Designing an antibody against a Tepidibacillus Rieske protein

The target is a Rieske domain-containing protein from Tepidibacillus, or possibly one domain of it. Its site is a helical stretch of hydrophobic and acidic residues, with neighbouring strands and loops.

Target sequence: MNRAEFLSQMKKSLLEAAKEFVSPLIEEDVEKIDQLFDEMTGVKRHTLGHLHPKAFIGVKDLFLENRSISLYSNGEEMKALDKTCPICHTFIQWIPFEKKLICLACNKQYFIEKNEGQFVPKFYPLKEKDGKWFVLIEKM

Starting antibody variable domains: VH: EVHLVESGGALVKPGGSLKLSCAASGFTVSEYSMSWVRQTPDKRLEWVATILPSGDITYYPDSVKGQFTISRDNAKNTLYLQMSSLKSEDTAMYYCSIIKNYALQYWGQGTSVTVSS VL: DVLMTQTPLSLPVSLGDQASISCKSSQSLNYGAGFSVLEWYLQKPGQSPKLLVYKGSDRGSGVPDRFSGSGSGTDFTLKISRVEAEDLGTYYCFQLSPLSSAFGGGTKLEIK

Predicted complex (target, then binder):
């Protein structure tokens, strides 16, 4: 176990033991540690507010870090992706009832539930912590 | 094009000191962590220091803690490694690197440090 | 500190072969965003290391799709589906973390 993982396991144990009484203080310290790790790795964590996998079915568009980003949810899983074609860098379009993205410039398509297609979008990691959801986006 | 150039490597006697520099061009380093990584003659790679963007937070392995000091000058787009009390096991090629998106994305070509009597 | 163990130390191949390199960590490298903080680097003779794979399985910029990383937790594998001459060199796994970053010992990919 590296020191980062050891600290993370200690954080989890402390949170479980102190949830009701000191949770806000422990969460503040855990957030500082997570923020240092994100800063070290060159990645920014953005809250998604009320958006989580069960909050919606379909697509919600966001603009974060000068990027157009889509959140897709099927009600059980959520994915975040860049709305630019990885091949030609033009905007890709949703066809929601077919659960697919198309790039009109390349004339290519991608099926998100099958994770199959003629291109693969750039996905951004999602993190859940204490019921709150975040998207992780690398700095410019 | 991102370009990292290390300099300052030399032949030094045991117990000596040396300061390495890494100048970056084609990339503004001020928002990214940077690292020094060394490669010993047996070709093993060893991480030796990381510095966060502000310069206030640094990390070292136990093997060089108290011996090496990483620093940065964001206005000059430059990273430094101050080495003191040098030992023969510090003989290595020293690379600087930029941490971006969970990885050592950009590497310099290295500068050679030899510690020998 | 995290110990990173690579096997094999030397991997002789013929061009066109599949190659597989193992990296094991002394501790879990899983991160809460659903990936592992594990990278693979290739160092060709006379050159500095170059990123191949990060986050356990994501290919770096310009890296051919014949390279694939897999694994989670403590066990990771780099596969080369069809070895080309430009793939020869030494491969290193690396774990990036605060306080405790560490490289594996290296695997030299060479011609039989």
């Amino acid at each position: 176990m590296n020191r980062a993982e050891f600290l993370s396991q200690m954080k989890k144990s402390l949170l479980e033991a102190a949830k009701e009484f000191v949770s806000p203080l422990i969460e503040e310290d855990v957030e500082k540690i997570d923020q240092l790790f994100d800063e070290m790795t060159g990645v920014k964590r953005h809250t998604l507010g009320h958006l989580h996998p069960k909050a919606f079915i379909g697509v919600k568009d966001l603009f974060l870090e000068n990027r157009s980003i889509s959140l897709y949810s099927n009600g059980e899983e959520m994915k975040a992706l860049d709305k630019t074609c990885p091949i030609c860098h033009t905007f890709i379009q949703w066809i929601p009832f077919e659960k697919k993205l198309i790039c009109l410039a390349c004339n290519k398509q991608y099926f998100i539930e099958k994770n199959e297609g003629q291109f693969v979008p750039k996905f951004y990691p999602l993190k859940e912590k204490d019921g709150k959801w975040f998207v992780l986006i690398e700095k410019m | 094009e991102v370009h990292l150039v290390e300099s300052g490597g030399a032949l030094v006697k045991p117990g000596g000191s040396l300061k390495l520099s890494c100048a970056a061009s084609g990339f503004t380093v001020s928002e990214y962590s940077m690292s020094w990584v060394r490669q010993t003659p047996d070709k093993r790679l060893e991480w030796v220091a990381t510095i966060l963007p502000s310069g206030d937070i640094t990390y070292y392995p136990d093997s060089v803690k108290g011996q090496f000091t990483i620093s940065r000058d964001n206005a000059k787009n430059t990273l430094y490694l101050q080495m003191s009390s040098l030992k023969s096991e510090d003989t290595a090629m020293y690379y600087c690197s930029i941490i971006k998106n969970y990885a050592l994305q950009y590497w310099g070509q290295g500068t050679s440090v030899t510690v020998s009597s | 500190d995290v110990l990173m163990t690579q096997t094999p130390l030397s991997l002789p191949v013929s061009l066109g072969d599949q190659a597989s390199i193992s990296c094991k960590s002394s501790q879990s490298l899983n991160y809460g965003a659903g990936f592992s903080v594990l990278e693979w680097y290739l160092q060709k003779p006379g050159q500095s290391p170059k990123l191949l794979v990060y986050k356990g399985s994501d290919r770096g910029s310009g890296v051919p799709d014949r390279f694939s990383g897999s694994g989670s937790g403590t066990d990771f594998t780099l596969k080369i589906s069809r070895v080309e001459a430009e793939d020869l060199g030494t491969y290193y796994c690396f774990q990036l973390s605060p306080l405790s970053s560490a490289f594996g010992g290296g695997t030299k990919l060479e011609i039989k």

Numbering is sequential along each chain. At the start, heavy Ser33, Thr50, Leu52 and Ile99 gather around target Met40 with light Leu96 and Pro98, while both chains also touch target Phe37. Every structure here is computed, and every outcome is inferred from those models without measurement.

1. Which is predicted to bind more tightly, the starting design or the variant with heavy serine 33 to lysine? Result: the starting design, by far, so it remains the working design. Serine sits against target Met40 and hydrogen-bonds to its backbone. The variant cannot be placed reliably, perhaps because a long, charged side chain does not fit there.

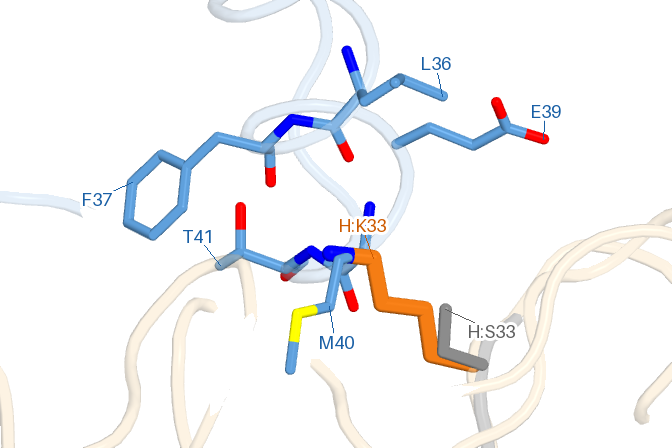
Heavy serine 33 (gray) to lysine (orange), overlaid on the earlier pose, with target Glu39, Met40 and Thr41 in blue. The close-ups each come from a single predicted structure, whose polar contacts are dashed; a bond that most other predictions lack is treated as absent in the text.

2. Does light glycine 32 to lysine leave predicted affinity unchanged? Result: no, it increases, and the mutation is kept. Glycine grazes target Lys127, lysine grazes target Leu126, and light Tyr31 loses its hydrogen bond to target Asp38. A positive charge may suit the acidic helix, but these contacts do not explain the gain.

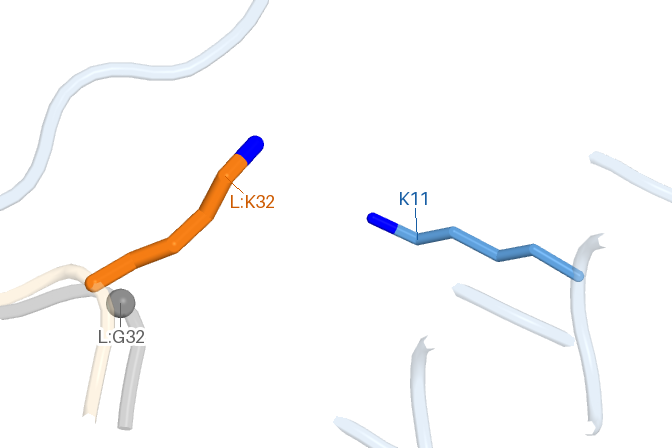
Light glycine 32 to lysine, with target Lys11.

3. Do heavy serine 33 to tyrosine, heavy lysine 100 to tyrosine and light lysine 55 to tryptophan reduce the modelled hold? Result: yes, greatly, and they are dropped. No dependable pose emerges. Both lysines only skim the target beforehand, so crowding at target Met40 by heavy Tyr33 is a plausible but unisolated cause.

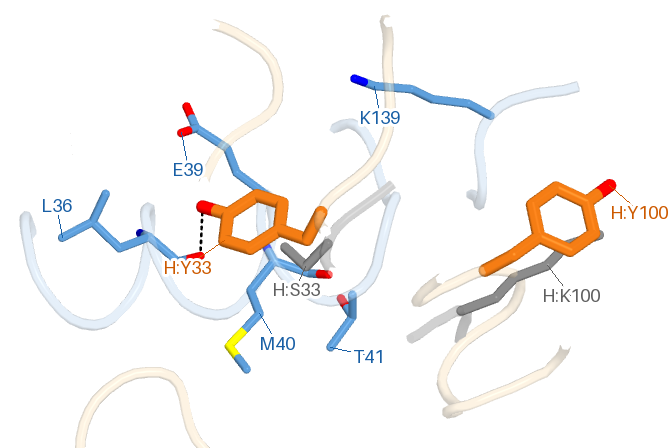
Heavy serine 33 and lysine 100, each to tyrosine, with target Met40, Thr41 and Lys139.

4. Do heavy leucine 52 to isoleucine, heavy proline 53 to alanine and light leucine 99 to isoleucine favour or disfavour predicted binding? Result: they strongly disfavour it and are discarded. Heavy Leu52 and Pro53 lie against target Glu39, the leucine also reaching Met40, while light Leu99 has no consistent partner. The variant's placement is uncertain; altered branching and the loss of a rigid proline may reshape the heavy loop.

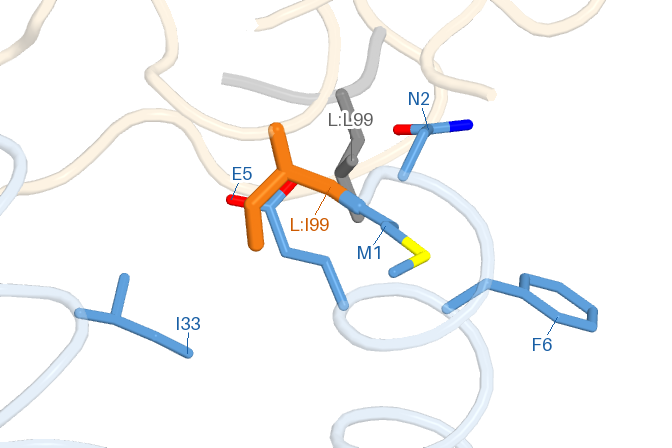
Light leucine 99 to isoleucine, with target Glu5, Phe6 and Ile33.

5. Is heavy tyrosine 102 to leucine predicted to improve on the working design? Result: no, it is a large step backward, so tyrosine stays. Tyrosine rests on target Phe37, Thr41 and Val43 and shares a backbone hydrogen bond with Thr41. Leucine yields no trustworthy pose, suggesting that it cannot replace the broad ring.

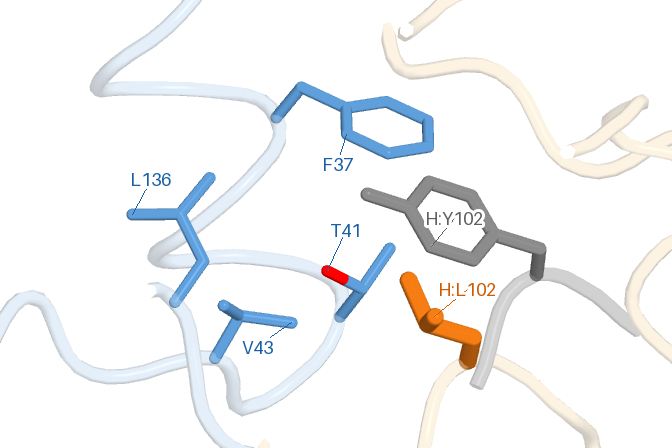
Heavy tyrosine 102 to leucine, with target Phe37, Thr41 and Val43.

6. Does light leucine 99 to phenylalanine undermine predicted binding? Result: no, it keeps pace, though it is not adopted. Phenylalanine reaches target Ile33, where leucine makes no lasting contact. An added hydrophobic contact does not always bring a benefit.

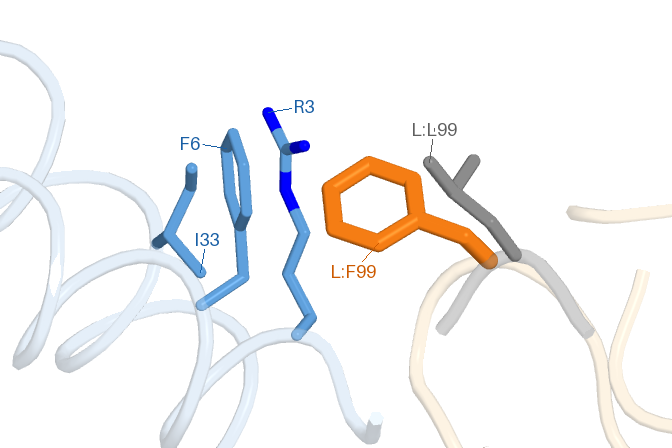
Light leucine 99 to phenylalanine, with target Arg3, Phe6 and Ile33.

7. Which is expected to bind more tightly, the working design or the variant with heavy tyrosine 102 to phenylalanine, light serine 28 to glycine and light asparagine 30 to phenylalanine? Result: the working design, by a wide margin, and it stands. The variant finds no convincing pose. Neither light residue steadily touches the target beforehand, so the tyrosine hydroxyl may matter, but a disturbed light loop could also be responsible.

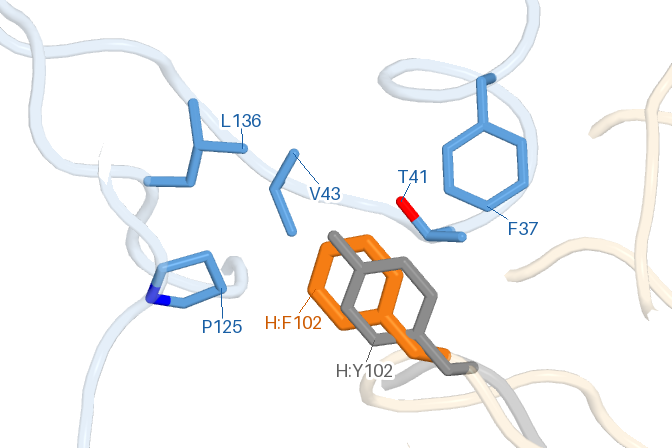
Heavy tyrosine 102 to phenylalanine, with target Phe37, Thr41 and Val43.

8. Do heavy asparagine 101 to isoleucine, light leucine 29 to serine and light tyrosine 31 to leucine leave computed affinity intact? Result: no, it drops, and none is kept. Heavy position 101 still touches target Glu138 but loses its backbone hydrogen bond with Thr41. Light position 31 releases target Phe37, and light position 29 stays unengaged. The whole pose shifts, so blame is hard to assign.

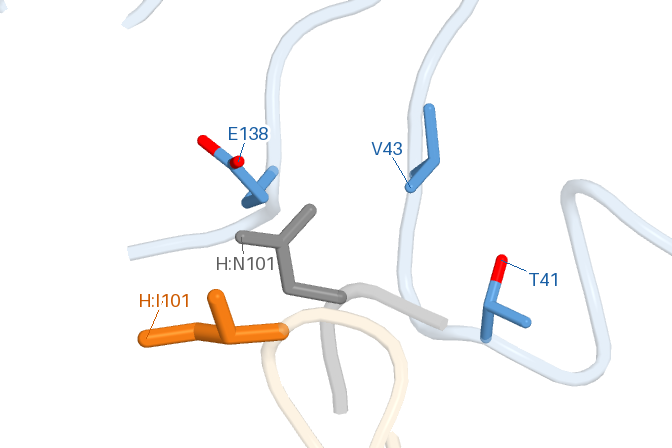
Heavy asparagine 101 to isoleucine, with target Thr41, Val43 and Glu138.

9. Does light serine 97 to glycine reduce the predicted hold? Result: no, it becomes firmer, and glycine joins the working design. Either residue only brushes target Phe37 and Met40. Elsewhere, heavy Tyr59 meets target Met40 as light Leu96 withdraws, light Pro98 reaches target Ile33, and light Tyr31 regains its bond to target Asp38. Glycine's flexibility may let its neighbours settle.

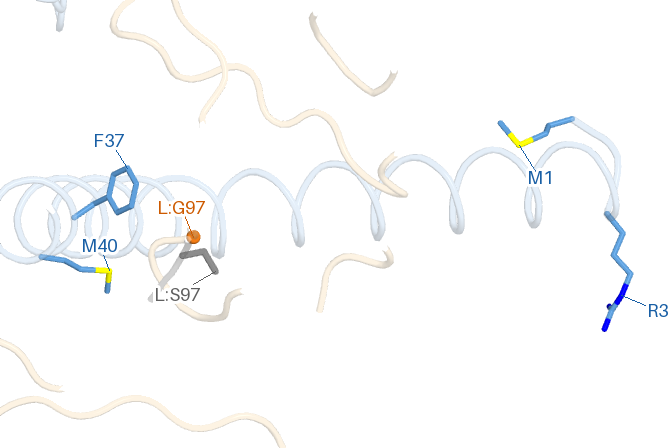
Light serine 97 to glycine, with target Phe37 and Met40.

10. Does light phenylalanine 35 to alanine favour or disfavour modelled binding? Result: it disfavours binding and is set aside. The ring's contact with target Pro125 disappears, as do the hydrogen bonds from light Tyr31 to target Asp38 and Lys127. Aromatic rings stack well on proline, and alanine is probably too short to substitute.

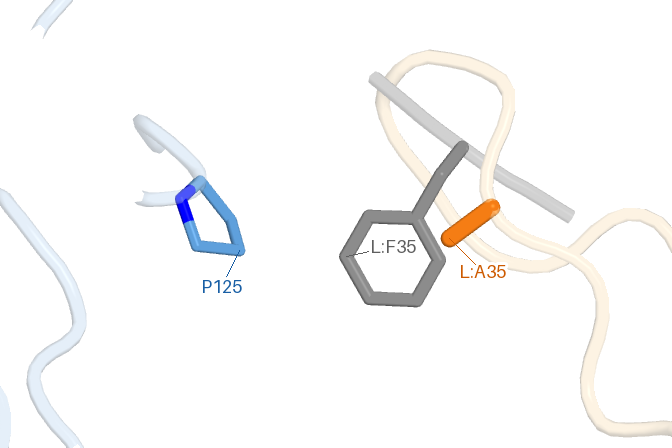
Light phenylalanine 35 to alanine, with target Pro125.

11. Is heavy tyrosine 59 to phenylalanine a predicted improvement? Result: no, it is roughly equal, and tyrosine stays. Either ring lies against target Met40, so the hydroxyl seems dispensable. Light Tyr31 loses its bond to target Asp38 at no evident cost.

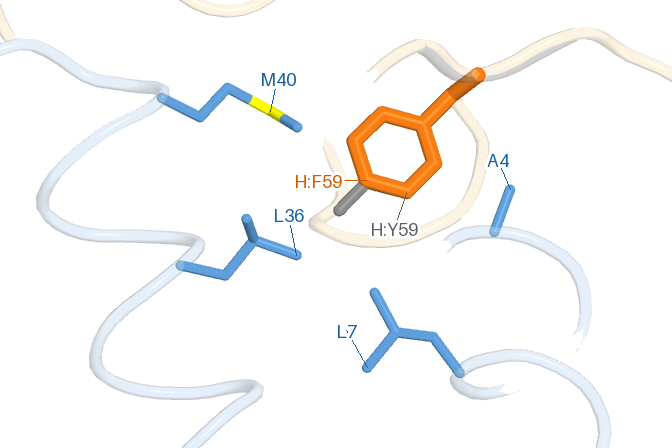
Heavy tyrosine 59 to phenylalanine, with the earlier binder overlaid on the new pose beside target Leu36 and Met40.

12. Do light glycine 97 to serine, light proline 98 to glycine and light leucine 99 to methionine undermine expected binding? Result: yes, and they are rejected. Proline contacts target Ile33 and Phe37, whereas its replacement merely grazes Met40; light position 99 has no steady partner either way. Lost proline packing and the return of serine may both contribute, despite new contacts elsewhere with target Leu36 and Met40.

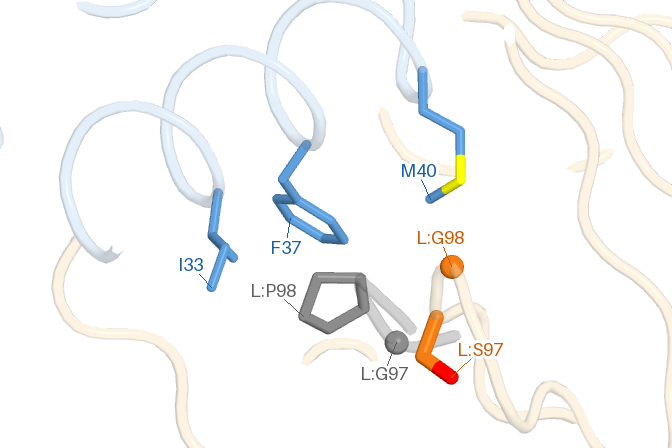
Light proline 98 to glycine and glycine 97 to serine, with target Ile33, Phe37 and Met40.

13. Which is predicted to bind more tightly, the working design or the variant with heavy tyrosine 32 to phenylalanine, light phenylalanine 35 to tyrosine and light leucine 96 to asparagine? Result: the variant, and all three mutations carry forward. Heavy position 32 trades a hydrogen bond to the backbone of target Met140 for packing against Lys139, whose long hydrocarbon stem can suit a ring. Light position 35 keeps target Pro125, and light position 96 remains marginal. Contacts form with target Leu36 and Asp34, while some with Phe37 and Thr41 vanish. No single mutation can take the credit.

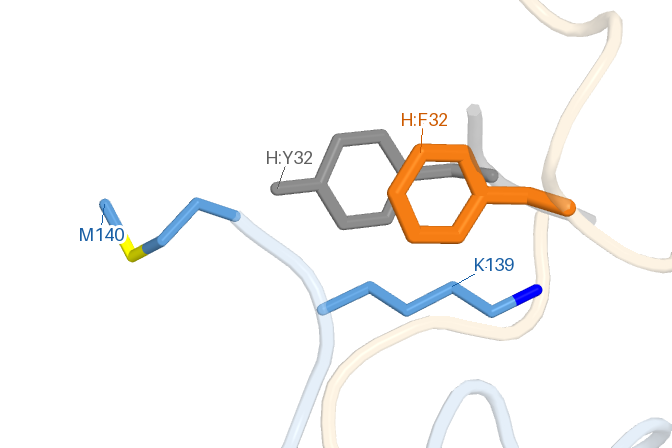
Heavy tyrosine 32 to phenylalanine, with target Lys139 and Met140.

14. Do heavy glutamate 31 to tyrosine, heavy threonine 58 to histidine and light alanine 33 to leucine leave predicted affinity intact? Result: no, it falls sharply, and they are dropped. Beforehand, the glutamate's backbone bonds to target Lys139, the threonine has no stable partner, and the alanine nestles against target Lys127 and Leu136. Leucine may overfill that space, but without a reliable pose the cause stays open.

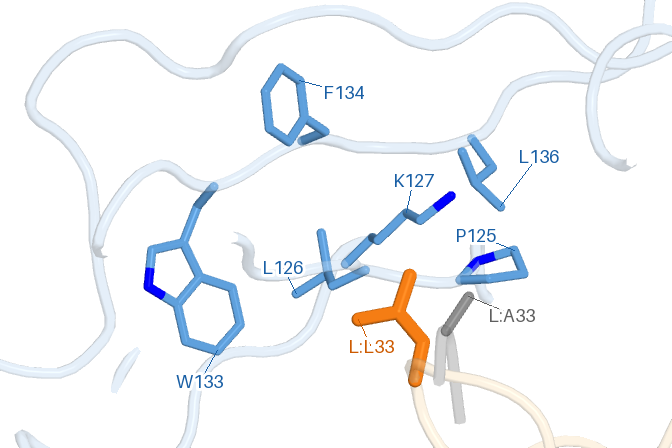
Light alanine 33 to leucine, overlaid on the earlier pose, with target Lys127 and Leu136.

15. Does light lysine 32 to arginine reduce the computed hold? Result: no, it is about the same, and lysine stays. By now lysine forms a salt bridge with target Asp34 and touches target Lys127. Arginine keeps the bridge and leans on target Val30, suggesting that either positive side chain serves.

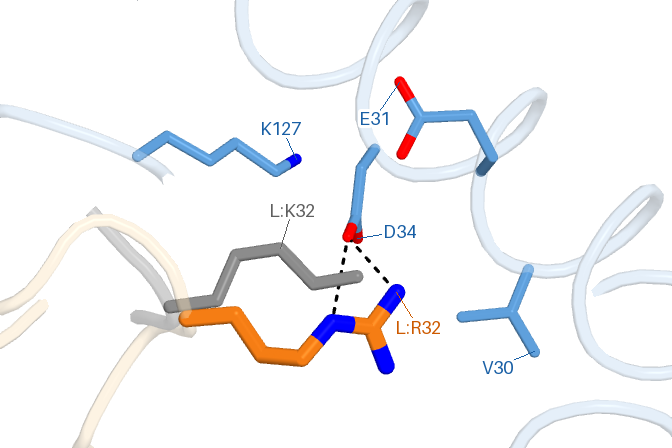
Light lysine 32 to arginine, with target Val30, Asp34 and Lys127.

16. Do heavy serine 33 to asparagine, heavy leucine 52 to phenylalanine and heavy tyrosine 102 to leucine favour or disfavour predicted binding? Result: they strongly disfavour it and are discarded. The variant has no credible pose. Two side chains beside target Met40 grow, and the ring against target Val43 and Pro125 is removed. That last mutation is damaging alone in variant 5, so the others cannot be judged separately.

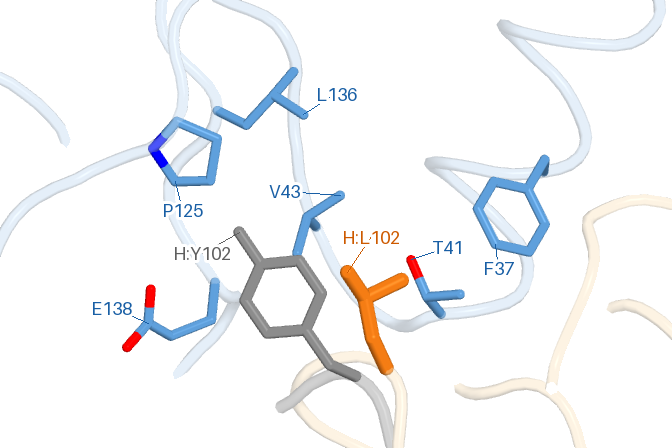
Heavy tyrosine 102 to leucine, overlaid on the earlier pose, with target Thr41, Val43 and Pro125.

The best design overall is variant 13: VH: EVHLVESGGALVKPGGSLKLSCAASGFTVSEFSMSWVRQTPDKRLEWVATILPSGDITYYPDSVKGQFTISRDNAKNTLYLQMSSLKSEDTAMYYCSIIKNYALQYWGQGTSVTVSS VL: DVLMTQTPLSLPVSLGDQASISCKSSQSLNYKAGYSVLEWYLQKPGQSPKLLVYKGSDRGSGVPDRFSGSGSGTDFTLKISRVEAEDLGTYYCFQNGPLSSAFGGGTKLEIK

It differs from the start at heavy Phe32 and light Lys32, Tyr35, Asn96 and Gly97. It is predicted to bind far better than the starting design, with moderate confidence in the modelled interface.

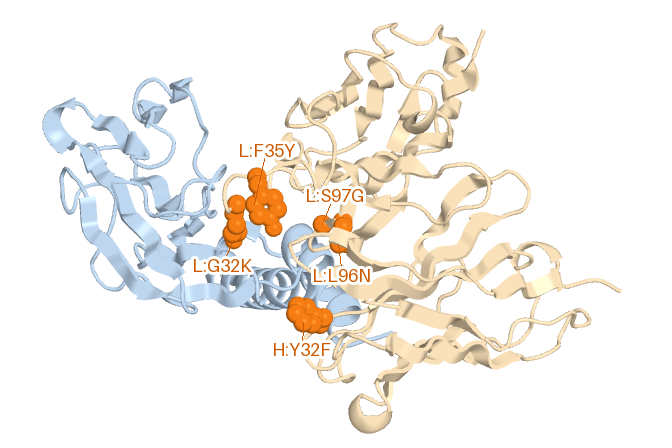
The final complex, with the target pale blue, the binder pale orange and the mutated side chains as orange spheres.

The predictions favour a binder that encloses target Met40, with a small hydrogen-bonding serine at heavy 33, hydrophobic support from heavy Leu52 and Ile99, and either tyrosine or phenylalanine at heavy 59. They favour tyrosine at heavy 102 against target Val43 and Pro125, and an aromatic ring at light 35 on that same proline. Light Tyr31 and Pro98 cover target Phe37, with a flexible glycine preferred at light 97. A positive side chain at light 32 complements target Asp34, and heavy Phe32 rests on target Lys139, though its own contribution is unproven.

The models argue most clearly against lysine at heavy 33, leucine at heavy 102 and alanine at light 35. Less certainly, because those mutations come in groups, they discourage enlarging light Ala33 or replacing heavy Leu52, heavy Pro53, light Tyr31 or light Pro98.